The starting design was an antibody Fv modelled against a helical surface of a bacterial YdcH family protein. All structures and binding outcomes here came from prediction, and none was measured.

Target sequence: MDMSAADPVRDELLKNNQEFRELVHQHEEHEKRLSELQHLSFPSDEEQLEETALKRQKLAIKDEIYAMMHHAQAGH

Starting design: VH: QVQLVQSGAEVKKPGASVKVSCKAFGYTFTAFFIHWVRQAPGQGLEWVGWIFPPSGGTNYAQKFQGRVTMTRDTSISTAYMELSRLRSDDTAVYYCARSSPGFTSRSIWGQGTMVTVSS VL: DIQMTQSPSSVSASVGDRVTIACRASESVVRFLNWYQQRPGKAPQLLIYAASKLASGVPSRFSGSGSGTDFTLTINSLQPEDFATYYCQQNFLTTLTFGGGTKLEIK

A model of the two together, with the target as the first chain:
Amino acid sequence: MDMSAADPVRDELLKNNQEFRELVHQHEEHEKRLSELQHLSFPSDEEQLEETALKRQKLAIKDEIYAMMHHAQAGH
Amino acid sequence: QVQLVQSGAEVKKPGASVKVSCKAFGYTFTAFFIHWVRQAPGQGLEWVGWIFPPSGGTNYAQKFQGRVTMTRDTSISTAYMELSRLRSDDTAVYYCARSSPGFTSRSIWGQGTMVTVSS
Amino acid sequence: DIQMTQSPSSVSASVGDRVTIACRASESVVRFLNWYQQRPGKAPQLLIYAASKLASGVPSRFSGSGSGTDFTLTINSLQPEDFATYYCQQNFLTTLTFGGGTKLEIK
């Protein structure tokens, strides 16, 4: 399942489901912070730990986004 | 609207097992992690573990590893926690809670299930 | 497991006071630290996430700060409805750990 902006199921959930909007927002915030961390030339130990934790949390958020989209498609 | 409804109070003897249920209403059960948290009388909160209903994947606190099993039945939107080889210090209220991985909004908790372990 | 230590275990304060509650992790949790409020007879409710971000609907008199191992919850201008027990909770990796709680009693 593709989470891209062109997916009609994603568009419908964004329009009509506050929980889905929050998940997408959280995913985007994690991606933004990860991008910042991944551009560091000499990341500190703390920054490396943050990167590891954010990757795991982003994966869990993505699973929830995918599950909501899959459930919505199954109702067709 | 959105709620988690748990099974009723249980009284058990040491060495027995207990299975607590948590039925979800008003949201997509298969989209969110379910956490189990307990609270002994007059004590603080203690995380037991989580289950992700689509896959059935679980993660348990180290203290409970080997004694707890979390399952679900997606056809009836119900999560379960089973704790075996009960001891008196397992006496607690057991909560199920829905949260997202960010733990940020929509923190929905069940009403709690009192489990009393006494000889 | 990462252990979370809260202090004080209880505090008495008057309406309008500023109250500060501390939480210490046994190892760095970076900023993956939440605060919960539990009113008597009720399930806990999320107050603060990511160390300093307010959950939806939480009044601005609540604030959180800290990173690494040392964290603080502050209530500016205590209100009667703030009578509750407060818990910190780390969600750094795949496990979660709560602090022991701080009971706030209103004089």

Binder residues carry the prefix H: (heavy chain) or L: (light chain), and unprefixed residues belong to the target. Numbering is sequential along each chain.

The heavy chain covered a mixed acidic and nonpolar patch. H:F32 lay against E19, L23 and M68, H:F33 against A60 and E64, and H:F52 against D63 and E64, while H:R98 formed a salt bridge with E19. In the light chain, L:F32 rested on E50, A53, L54 and Q57, with L:V30, L:F92 and L:L93 along the stretch from E46 to A53. This design was the first running best.

## Step 1

The substitutions were G to N at position H:102, S to K at H:105, R to E at H:106 and F to H at L:32. Placed in the running best, they seemed highly unfavorable to predicted binding. The original heavy-chain residues had only grazed the target, whereas L:F32 had made broad contact. Losing that phenyl ring was a plausible cause, but the variant could not be placed reliably and no substitution was isolated.

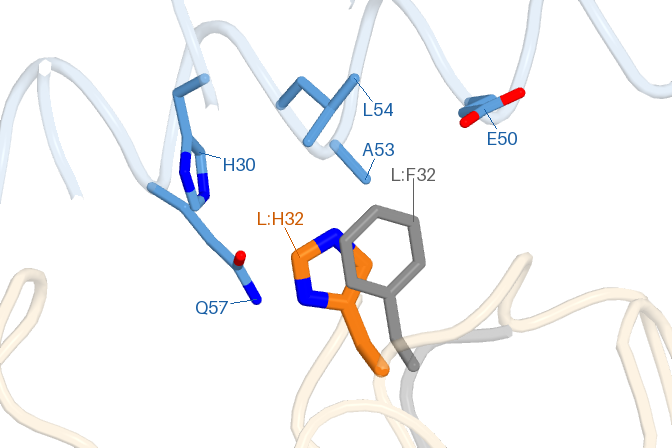
F to H at L:32, overlaid on the earlier pose near E50, A53, L54 and Q57, with the old side chain gray, the new one orange and target residues blue. Throughout, dashed lines are the polar contacts of just the one model drawn; some don't hold up in repeat predictions, and the text doesn't count them.

## Step 2

Against the target, F to G at position L:32 made for a worse predicted binder. Glycine removed the ring that had covered A53, L54 and their polar neighbors. No dependable pose emerged, but the result suggested that this nonpolar contact mattered.

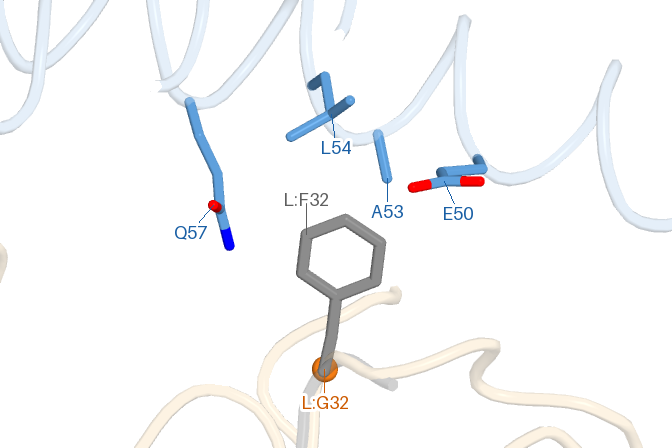
F to G at L:32, overlaid on the earlier pose beside E50, A53, L54 and Q57.

## Step 3

R to K at position H:98, with L to F at L:93, was expected to weaken binding. H:R98 had paired with E19, and L:L93 had rested on A53. Lysine's shorter reach or phenylalanine's bulk might have been responsible, though the new contacts were uncertain.

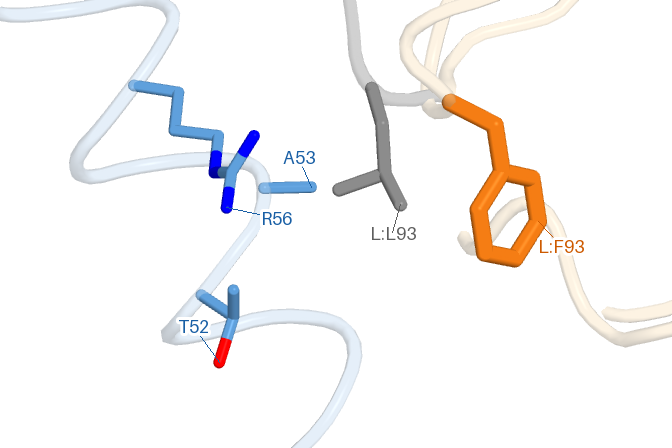
L to F at L:93, overlaid on the earlier pose beside T52, A53 and R56.

## Step 4

A to S at position H:31 and P to I at H:101 seemed inconsequential for predicted binding. Serine stayed against M68 and added a hydrogen bond to its backbone. Isoleucine stayed on A60, and its own backbone bonded to E64. The new bonds may only have repaid the cost of displacing water, and the pair was not kept.

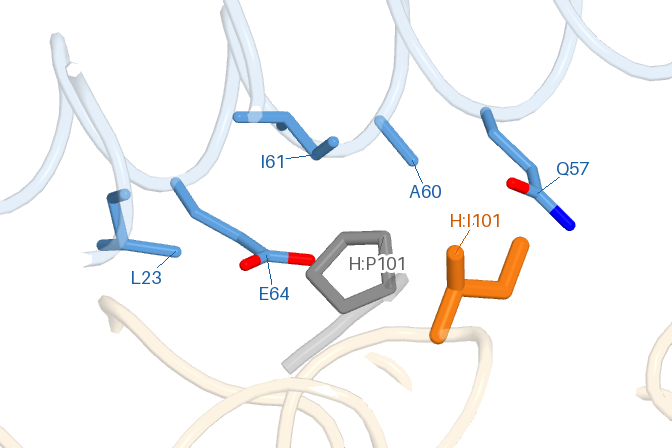
P to I at H:101, with Q57, A60, I61 and E64.

## Step 5

T to R at position H:30 made for a worse binder in the prediction. Threonine had only brushed A67 and H71. A long, charged side chain may have fitted poorly at this edge, but no trustworthy pose was available to explain the loss.

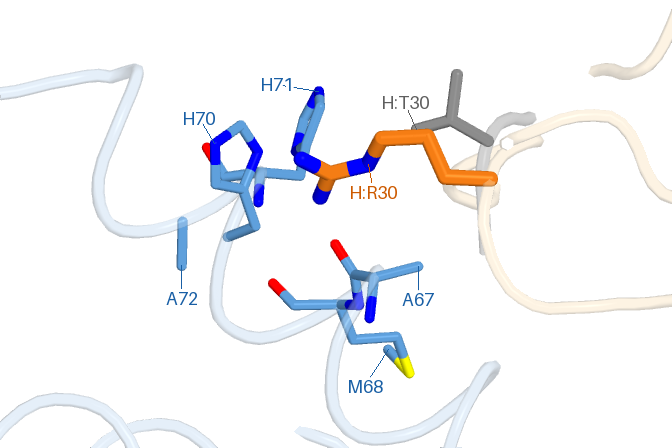
T to R at H:30, overlaid on the earlier pose beside A67, H70 and H71.

## Step 6

Y to V at position H:27, with P to A at H:101, was expected to weaken binding. Tyrosine had made slight contact with E19, and proline had sat on A60. The variant's placement was unresolved. Either smaller residue could have given its loop less support.

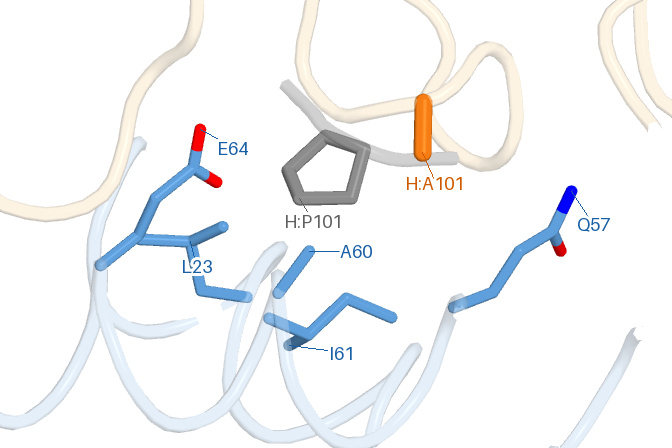
P to A at H:101, overlaid on the earlier pose beside A60, I61 and E64.

## Step 7

S to D at position H:99 and G to P at H:102 appeared strongly unfavorable to modelled binding. The old residues had skimmed E64 and Q26, respectively, and the new ones could not be located with confidence. Aspartate might have been repelled by E64, or proline might have restricted a backbone that needed glycine's freedom.

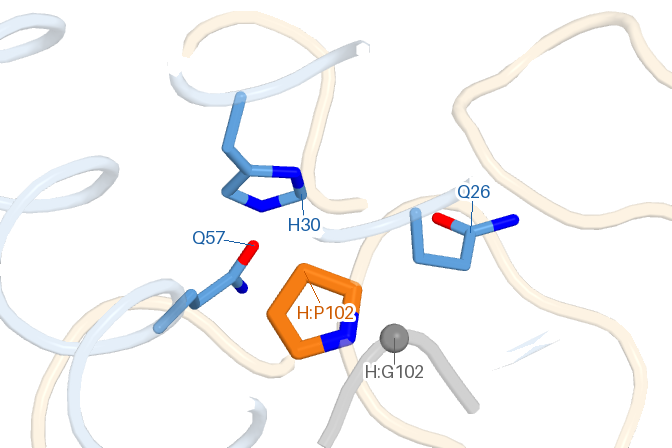
G to P at H:102, overlaid on the earlier pose beside Q26 and Q57.

## Step 8

T to P at position H:30, F to P at H:52, G to D at H:102 and S to G at H:105 together made for a worse predicted binder. Of the replaced residues, only H:F52 had made substantial contact, with D63 and E64. All the substitutions could also have altered loop shape, and the uncertain pose left the cause open.

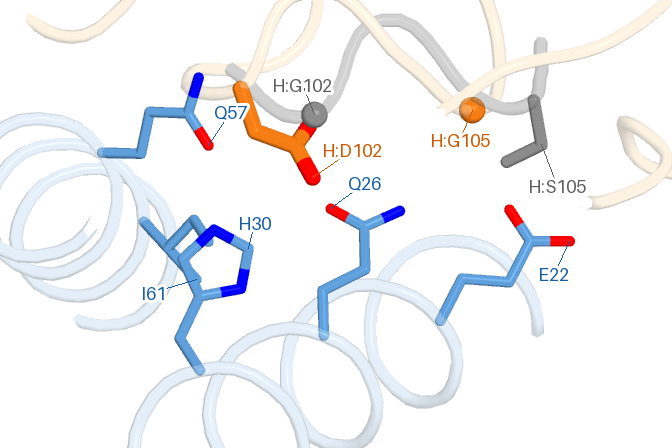
G to D at H:102 and S to G at H:105, with E22, Q26, Q57 and I61.

## Step 9

F to V at position L:92 was expected to improve binding greatly. Phenylalanine had touched L49 and A53, while valine kept only L49. The salt bridge between L:K53 and E29 also disappeared, so the contacts alone did not explain the gain. A compact, branched side chain may have let the light chain settle more comfortably against the helix. This variant became the running best.

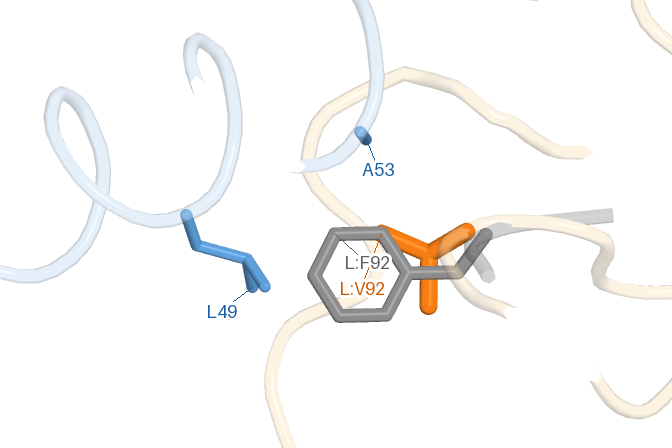
F to V at L:92, with L49 and A53.

## Step 10

Placed in the new running best, T to I at position H:104 seemed very unfavorable to predicted binding. H:T104 had hydrogen-bonded to Q26 in the starting design, but by now it had no consistent partner on the target, and isoleucine found none either. Direct contacts did not account for the drop.

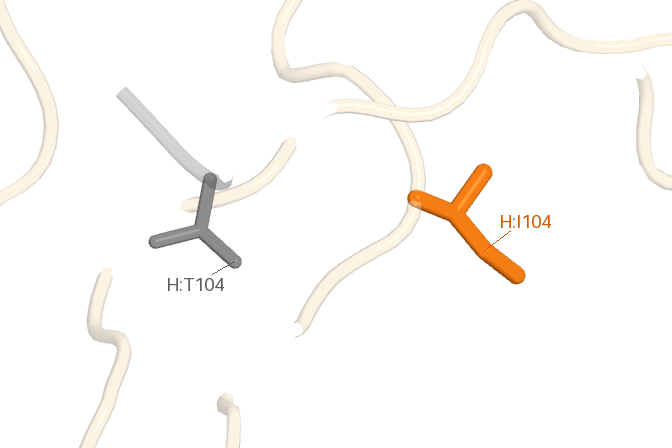
T to I at H:104, with the old binder overlaid on the new pose and no target residue near enough to draw.

## Step 11

V to L at position L:92 made for a worse modelled binder. Both side chains leaned on L49. Since valine had now outperformed both leucine and phenylalanine, small size or branching near the backbone appeared to matter more here than extra nonpolar surface.

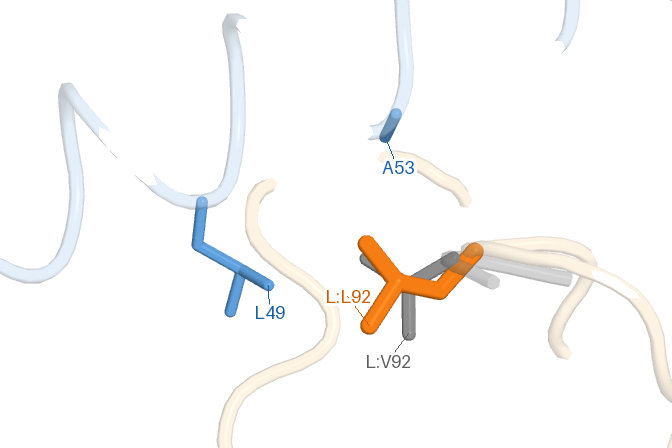
V to L at L:92, with L49 and A53.

## Step 12

F to L at position H:32 was expected to weaken binding sharply. The ring had spanned E19, L23 and M68, but leucine lay against E64 instead. Its neighbors shifted too: H:T28 left H71, H:A31 left M68 and H:F33 left A60. New contacts from H:Y27 to M68 and H71, and a salt bridge from H:R98 to E64, did not compensate. The ring probably held this loop in register.

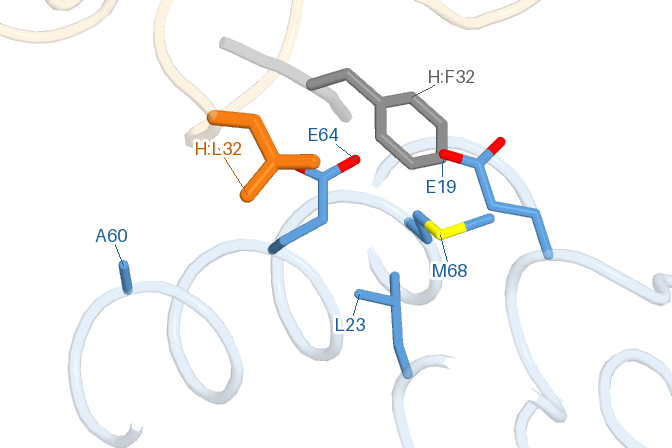
F to L at H:32, with E19, L23, E64 and M68.

## Step 13

F to W at position L:32 seemed unfavorable to computed binding. Tryptophan kept the contacts with E50, A53, L54 and Q57 and added a hydrogen bond to Q57, while the backbone from L:N91 to L:L93 gained bonds to R56. These richer contacts did not explain the loss, although the larger ring may have introduced strain.

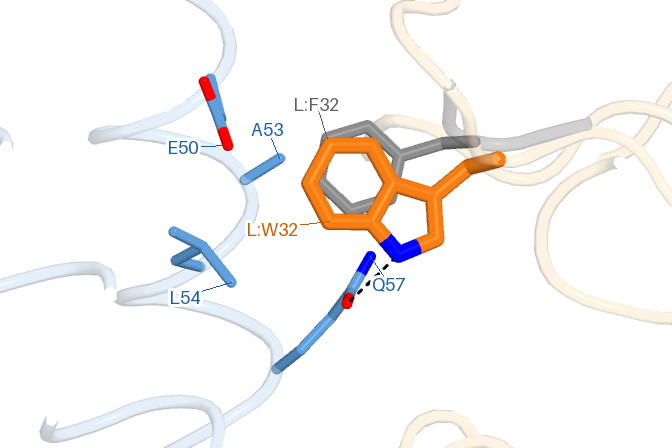
F to W at L:32, with E50, A53, L54 and Q57.

## Step 14

R to K at position H:106, with R to T at L:31, made for a better predicted binder. H:R106 had grazed E22, and L:R31 had formed a salt bridge with E50 while sitting near the like-charged R33. Neither replacement held a steady contact, but the L:V92 backbone gained a hydrogen bond to R56. Relief of repulsion may have outweighed the lost bridge, though neither substitution was tested alone. Both entered the running best.

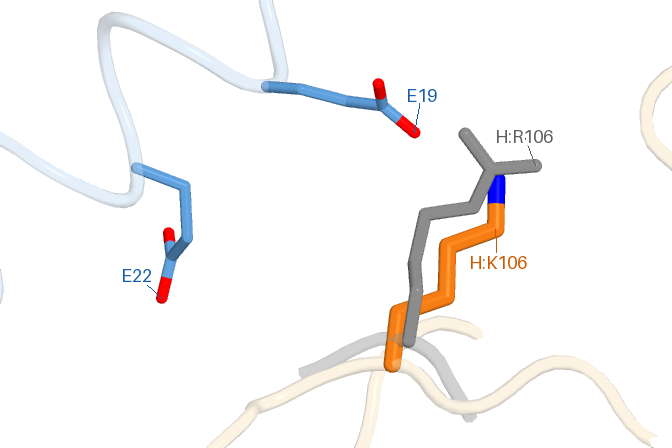
R to K at H:106, with E19 and E22.

## Step 15

F to W at position H:32, F to L at H:103, S to K at H:105 and T to E at L:94 were expected to leave binding about as it was. H:W32 retained E19, L23 and M68 and also reached E64. Residue H:103 moved from Q26 and I61 to E19 and E22, while H:P101 picked up Q57 and I61. H:K105 bonded to E22 through its backbone, and L:E94 stayed against R56. Gains and losses may have cancelled, and the running best stood.

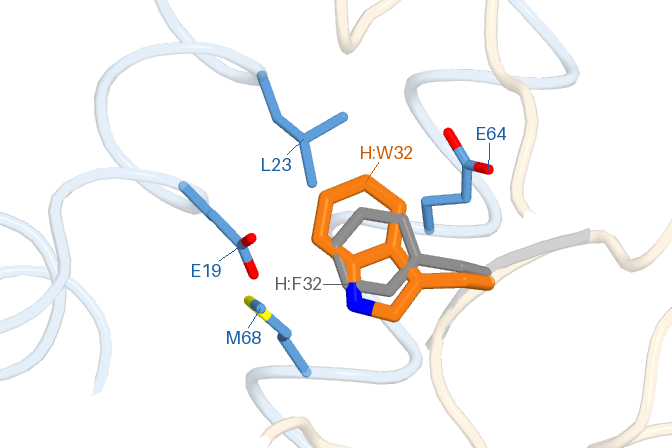
F to W at H:32, with E19, L23, E64 and M68.

## Step 16

T to K at position H:30, S to K at L:28, F to L at L:32 and V to Q at L:92 seemed severely unfavorable to predicted binding. The set removed the serine bonded to E46, the ring over A53 and L54, and the valine on L49. No reliable pose resulted. Positions H:30, L:32 and L:92 had each been sensitive alone, so several substitutions could have contributed.

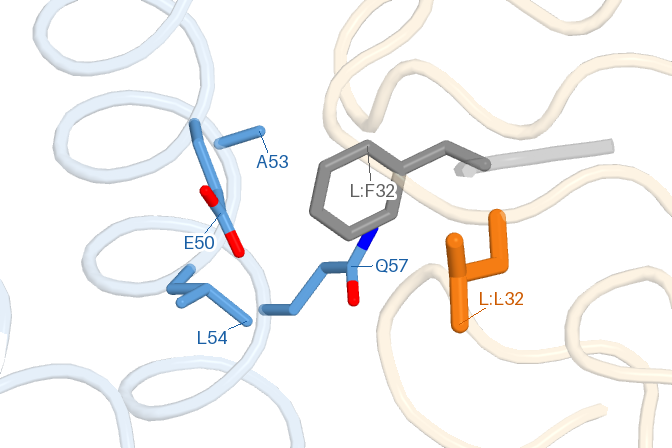
F to L at L:32, overlaid on the earlier pose beside E50, A53, L54 and Q57.

## Step 17

P to D at position H:54, F to L at H:103, T to I at H:104 and L to Q at L:93 made for a better modelled binder. H:D54 settled on A67, which proline had only brushed, and H:F52 reached it too. As in step 15, H:L103 lay on E19 and E22 while H:P101 gained Q57 and I61. L:Q93 stayed marginal near R56, H:I104 had no stable contact, and L:N91 lost its backbone bond to Q57.

Closer packing along the helix may have helped, but no single substitution could be credited. The isoleucine had been costly alone in step 10, so its effect was either outweighed or dependent on its surroundings. All four were carried into the running best.

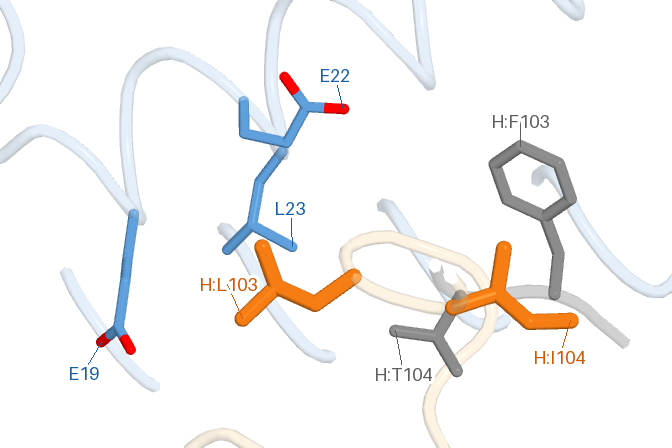
F to L at H:103 and T to I at H:104, with the old binder overlaid on the new pose beside E19, E22 and L23.

## Step 18

T to Q at position H:28, F to N at H:32, F to K at H:33 and S to T at L:28 were expected to weaken binding greatly. H:Q28 still met H71, and L:T28 still bonded to E46. However, H:N32 gave up L23 and M68 for a hydrogen bond to E64, and H:K33 scarcely reached A60 and E64. H:A31 also left A67, and H:G102 lost its backbone bond to E64. Removal of the aromatic rings was the likeliest cause, though it was not isolated.

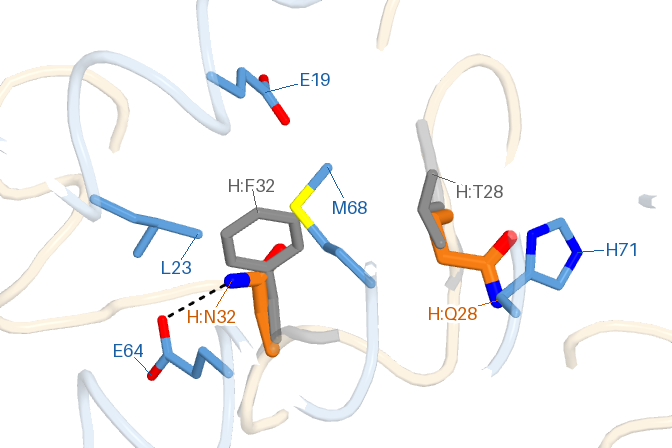
F to N at H:32 and T to Q at H:28, with L23, E64, M68 and H71.

## The overall best design

The best design came from step 17 and combined its substitutions with those of steps 9 and 14. It carried H:D54, H:L103, H:I104, H:K106, L:T31, L:V92 and L:Q93. It was predicted to bind far better than the start, with a confidently modelled interface.

Final design: VH: QVQLVQSGAEVKKPGASVKVSCKAFGYTFTAFFIHWVRQAPGQGLEWVGWIFPDSGGTNYAQKFQGRVTMTRDTSISTAYMELSRLRSDDTAVYYCARSSPGLISKSIWGQGTMVTVSS VL: DIQMTQSPSSVSASVGDRVTIACRASESVVTFLNWYQQRPGKAPQLLIYAASKLASGVPSRFSGSGSGTDFTLTINSLQPEDFATYYCQQNVQTTLTFGGGTKLEIK

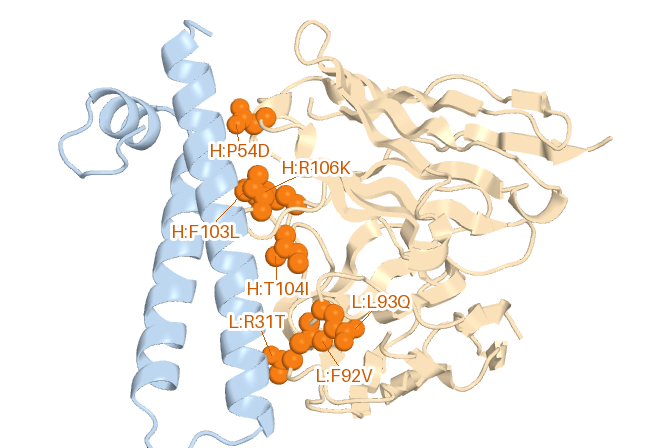
The whole final complex, with the target pale blue, the binder pale orange and side chains that differ from the start as orange spheres.

## What the predictions favored

The predictions favored well-fitted nonpolar side chains on this target's helices, despite its many acidic residues. Single substitutions gave the clearest evidence: an aromatic ring at H:32 over L23 and M68, phenylalanine rather than glycine or tryptophan at L:32 over A53 and L54, and a compact valine at L:92 against L49.

H:F33, H:F52 and H:P101 extended that packing from Q57 to A67. Polar support came from H:R98 to E19, from H:S100 and the H:G102 backbone to E64, and from L:S28 to E46. These looked worth keeping, as did a small neutral residue at L:31, though none was tested alone.

The predictions argued against removing the ring at either H:32 or L:32, enlarging L:92, or placing arginine at H:30. Less certainly, they also argued against replacing H:G102. Extra hydrogen bonds did not by themselves improve predicted binding, and side chains of the right size and shape appeared to matter more.